A tryptophan on a β-strand, flanked by two tyrosines, marked the binding site on the target, a restriction endonuclease domain-containing protein from Oscillatoriaceae. The starting design was a helical minibinder of 86 residues. All structures and effects on binding described here were computed, and however plausible, none was measured.

Target sequence: MLFVAVDLYIRTTKGNYRSGTELFSRVPYVYEKLKVKDDRFWVIEVCHYAKSSLNSDRDPVASVLVLRY

Starting binder sequence: MSEREEILEIAKDLLLVSIALEDDNEETYAPDFRQILRRAEAFALGHSDADIERRLRRAKLPDGDDVIDAIMPVVRRIKARARRNQ

Backbone model:
């Protein structure tokens, strides 16, 4: 099974913070739910990276901005 | 901006406010958060709970209604807080 790497950013009252890189079966869509370990998140923004911006096949292909709920 | 986009922007605001309601440290709020808080409060106080819930469900979120179920208690807390401050 192939996975894609996605940067995870969490929006908080103090700003947006990069939580890390997560592997999903595909890039999540905006407004989908994510479960990462014991946390659930709501995707509020997706940014796809252009292939020209990637240095290797292991680089994240997108970022998602999420709210924990 | 479409009606769907408008209600979803407010939903994002309300969920962010829910995080603030659990965190009492107002001194660490980002500068843009106070505007977000004011906008969310104005919306919650200006609309009935039934109207808000109906508009959220009409937005047809991909994974069902549990995000809406997390939002509606925030709306009720905002209204309760406003009543206490009168």

The binder's first helix lay across target Y31, W42, L67 and Y69 and reached the loop around T13. Binder residues 61 to 70 approached W42 and its neighbors as well. Every change below was made in the binder.

The first candidate carried V67L, in helix 4, and predicted affinity increased. Valine had touched target K33, W42 and Y69. Leucine kept only the aromatic pair, while binder K12 gained contact with target L67. The longer side chain probably fitted better against the rings, and this became the best design so far.

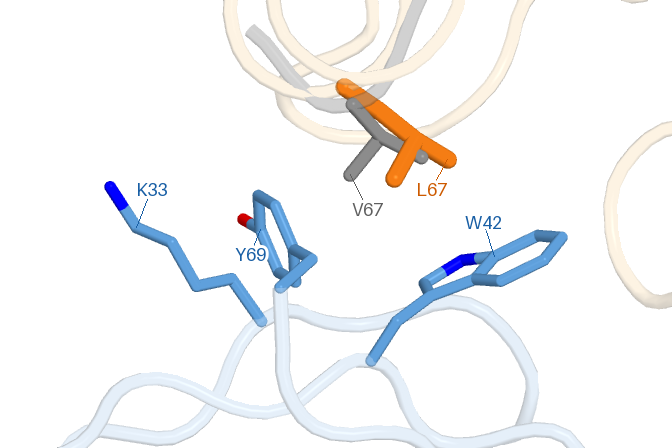
V67L with target K33, W42 and Y69, showing the old side chain in gray, the new one in orange and target residues in blue. The close-ups each come from a single predicted structure, whose polar contacts are dashed; the discussion ignores those that don't recur across predictions.

Combining L8F, L67I and A70M lowered predicted affinity. All three kept their target partners: Y31 and W42 for position 8, W42 and Y69 for 67, and Y69 for 70. Nearby, binder D66 lost its salt bridge to target K33 and binder D63 formed one with target R40. These contacts did not single out a cause.

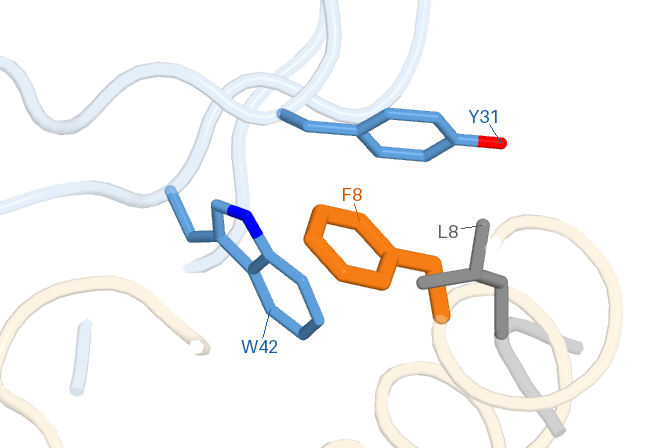
L8F beside target Y31 and W42.

With S18R, in helix 1, predicted affinity held about level. Serine had no stable contact, whereas arginine lay against target Y69 and hydrogen-bonded to its backbone. Binder L16 lost target L67, possibly offsetting the gain, and the change was set aside.

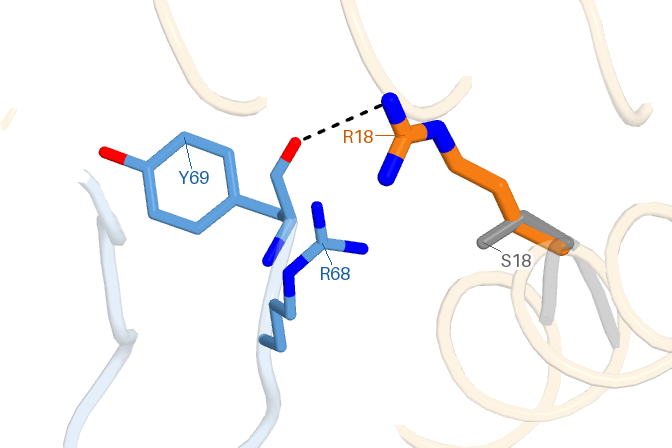
S18R near target R68 and Y69.

L15Y, also in helix 1, made predicted affinity fall sharply. Leucine had rested on target W42, L67 and Y69. Tyrosine hydrogen-bonded to the backbone of target R68 but left W42, as did binder L8. A large polar ring apparently suited this hydrophobic spot poorly.

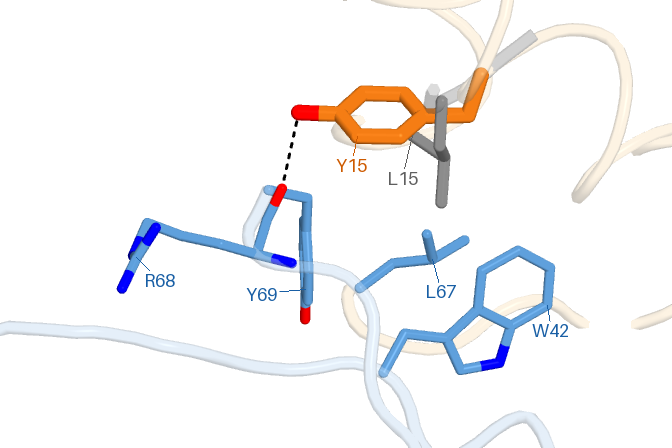
L15Y among target W42, L67, R68 and Y69.

The next candidate joined L8M, A11E and E27Q, and predicted affinity decreased greatly. No reliable binding arrangement emerged. Binder L8 and A11 had both touched target W42, while E27 had no lasting contact. A charge replacing the small alanine against the indole ring was a plausible cause, though it was not tested alone.

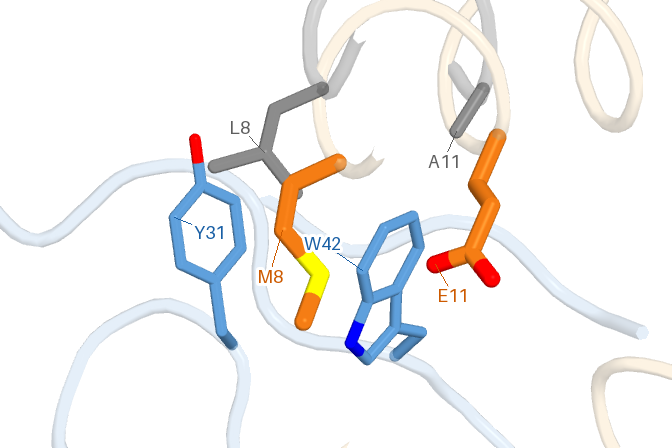
L8M and A11E with target Y31 and W42.

Predicted affinity fell steeply with K12L, E22F and I36V. In helix 1, lysine had spanned target Y31, W42, I44 and L67; leucine touched V30, Y31 and I44. Binder L8 and A11 also came off W42. Position 22 stayed clear of the target, and 36 lost a faint contact with target R11. Uncovering the tryptophan probably mattered, whichever change caused it.

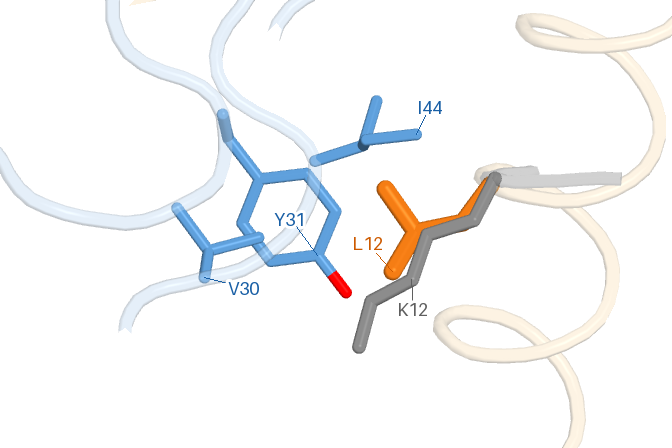
K12L with target V30, Y31 and I44, the old binder superimposed on the new pose.

On its own, E22I decreased predicted affinity. Neither side chain at this helix 1 position held a target contact, yet the binder shifted. Its L8, A11 and K12 all left target W42, and K12 paired with target E45. The contacts did not explain how the change prompted this movement.

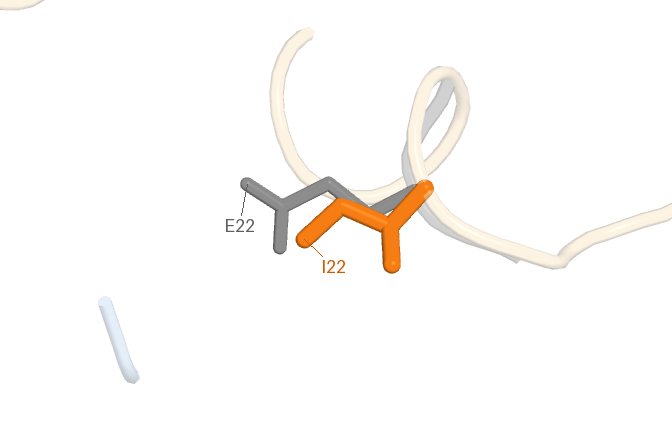
E22I, with the old binder superimposed on the new pose and no target residue near enough to draw.

R4Y, L15H and L67S together brought a large fall in predicted affinity. The complex could not be modelled with confidence. Binder R4 had only grazed target Y31, but both leucines had covered target W42 and Y69. Making both polar likely weakened the hydrophobic center of the interface.

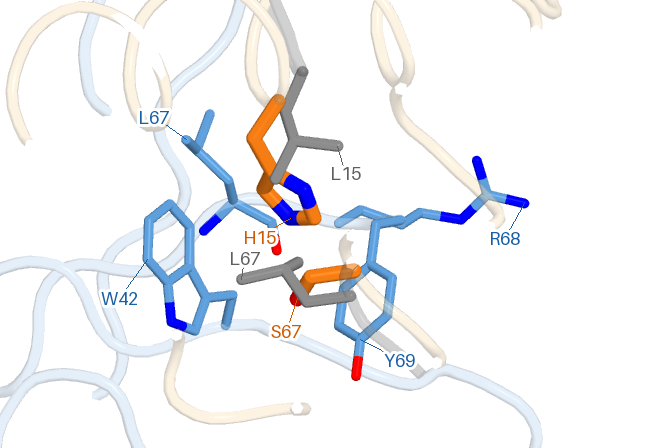
L15H and L67S with target W42, L67, R68 and Y69, the variant placed in the earlier design's pose.

For D32Y, in helix 2, predicted affinity decreased sharply. Aspartate had formed a salt bridge with target R11 in the starting design, although it made only slight contact in the best design so far. Tyrosine instead hydrogen-bonded to the backbone of target G15. Losing a negative charge near the arginine, or adding bulk beside the loop, may have been responsible.

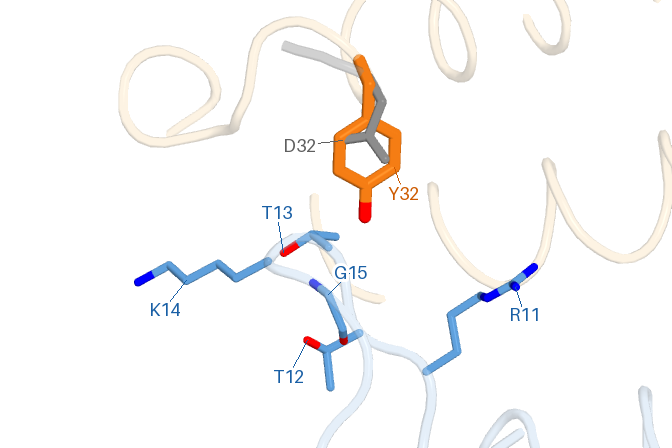
D32Y alongside target R11, T12, T13, K14 and G15.

S18R, R38A and D63P were then combined, and predicted affinity rose. In the loop before helix 4, aspartate had formed a salt bridge with target K33; proline lay against target W42 and Y69 instead. Binder R18 touched target Y69, and position 38 stayed off the interface. Binder K12 gained a hydrogen bond to target Y31, and binder P62 reached target E32.

Since S18R alone had made little difference, proline's nonpolar ring was a likely contributor, though R38A could not be excluded. All three changes joined V67L in the best design so far.

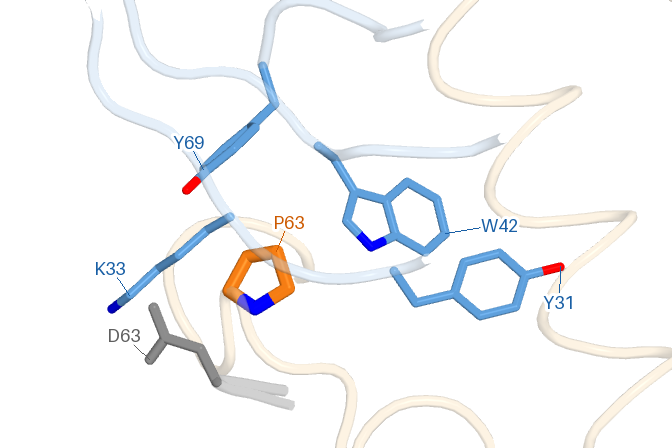
D63P with target Y31, K33, W42 and Y69.

A candidate with T28S, D49A and P63E showed a decrease in predicted affinity. Position 28 still touched target K14, and 49 remained out of contact. Glutamate at 63 gave up target W42 and Y69 for a salt bridge with target K33, and the hydrogen bond from binder K12 to target Y31 disappeared.

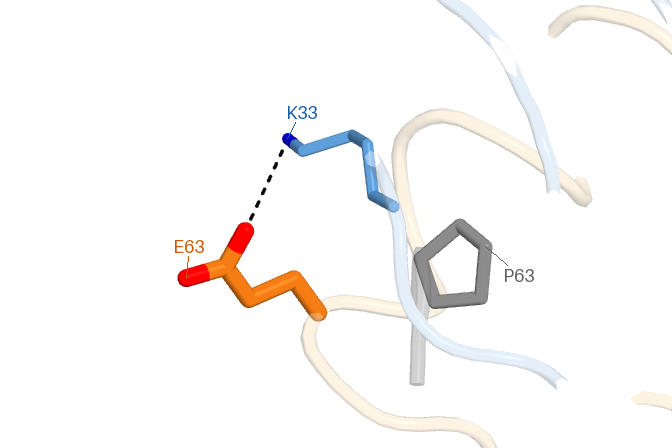
P63E and target K33, with the old binder superimposed on the new pose.

When P63E was made alone, predicted affinity fell a long way. Glutamate again left the aromatic pair for target K33, now without a salt bridge, and binder K12 again lost its hydrogen bond. This suggested that proline served better than an acidic residue here, by covering the rings or stiffening the loop. Why the single change fared worse than the triple was unclear.

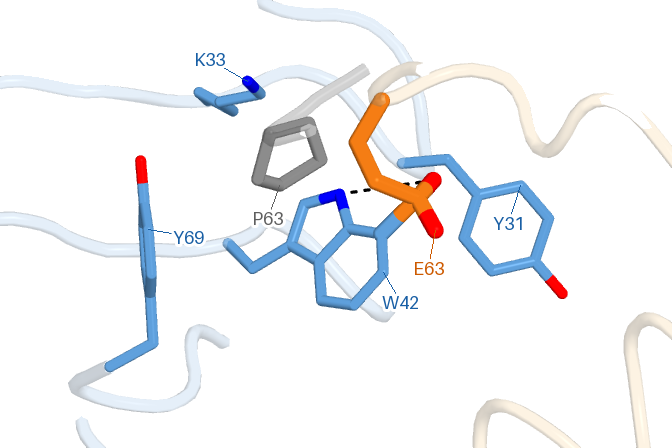
P63E with target Y31, K33, W42 and Y69.

K12V, P62L and L67N lowered predicted affinity greatly. Of lysine's target partners, valine retained only I44. Position 62 lost target Y31 and E32, and asparagine at 67 scarcely reached target W42. Contact with the aromatic patch thinned at all three positions, so no one change could be blamed.

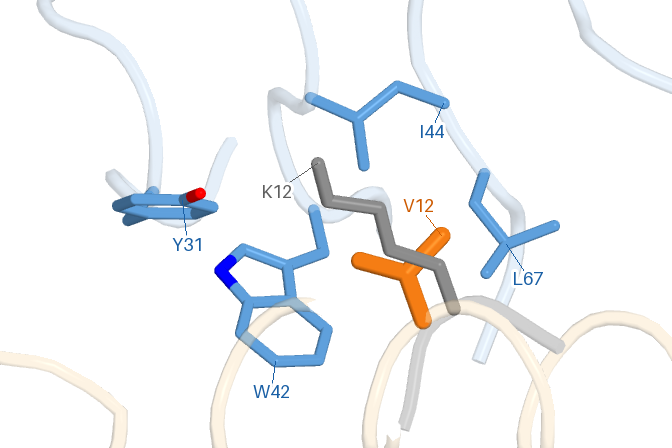
K12V with target Y31, W42, I44 and L67.

F33W, in helix 2, left predicted affinity essentially unchanged. Either ring rested on target T13. Binder D23 gained a salt bridge with target K14, while binder K12 lost its hydrogen bond to target Y31. The larger ring offered no evident advantage and was not kept.

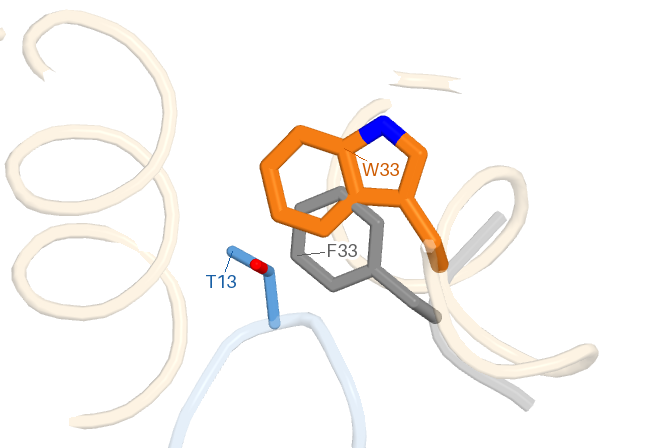
F33W beside target T13.

Predicted affinity barely moved with T28S alone. Serine touched target K14 as threonine had, so the methyl group seemed dispensable at this loop position. Threonine was retained.

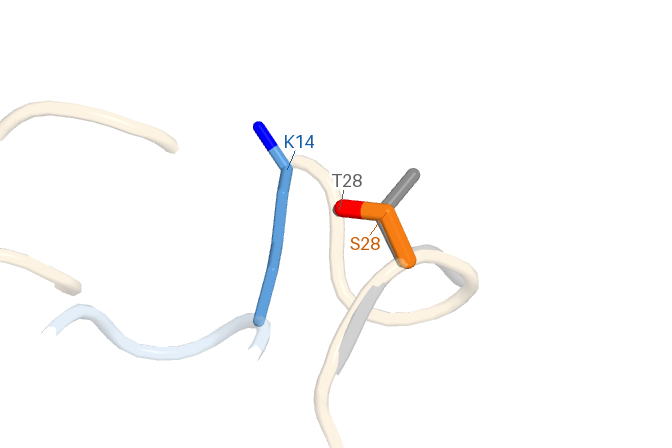
T28S beside target K14.

With L61R, predicted affinity fell. This loop leucine had lain on target W42, whereas arginine hydrogen-bonded to the backbone of target V30. Binder P62 also lost target Y31 and E32. New polar contacts, including some from binder D66, apparently did not make up for the lost packing.

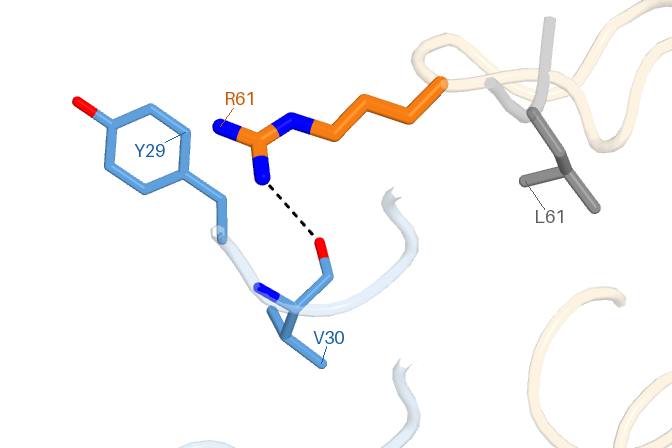
L61R with target Y29 and V30, the old binder superimposed on the new pose.

The best design overall carried S18R, R38A, D63P and V67L. Its predicted affinity was far higher than at the start, and its interface was modelled with confidence.

Final binder sequence: MSEREEILEIAKDLLLVRIALEDDNEETYAPDFRQILARAEAFALGHSDADIERRLRRAKLPPGDDLIDAIMPVVRRIKARARRNQ

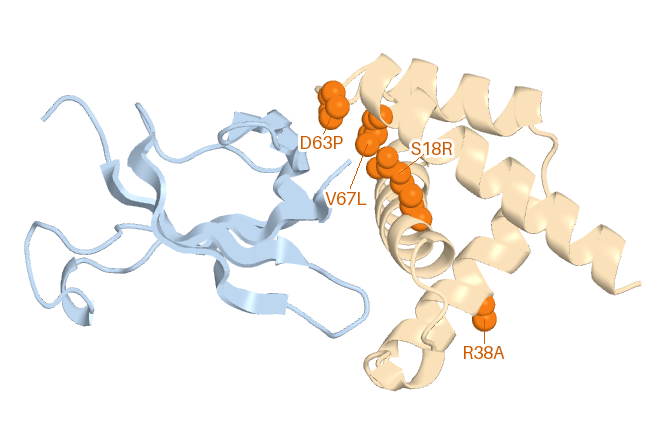
The final complex, with the target in pale blue, the binder in pale orange and side chains differing from the start as orange spheres.

Above all, the predictions favored close, nonpolar cover for target W42 and its neighbors Y31 and Y69. The binder supplied it through leucines at 8, 15, 61 and 67, a small alanine at 11 and prolines at 62 and 63. Binder K12 added a long side chain that crossed the patch and hydrogen-bonded to target Y31.

At the target loop, binder L16, I19 and an aromatic residue at 33 surrounded T13, and binder A30 made a backbone hydrogen bond to it. Acidic side chains at binder 32 and 66 paired with target R11 and R40. Positions 18, 28 and 33 tolerated the alternatives tried.

The predictions disfavored polar or charged replacements around target W42, even those that gained a hydrogen bond or salt bridge. Tyrosine at binder 32 also fared poorly, as did candidates with a shorter side chain at 12 or a hydrophobic one at 22.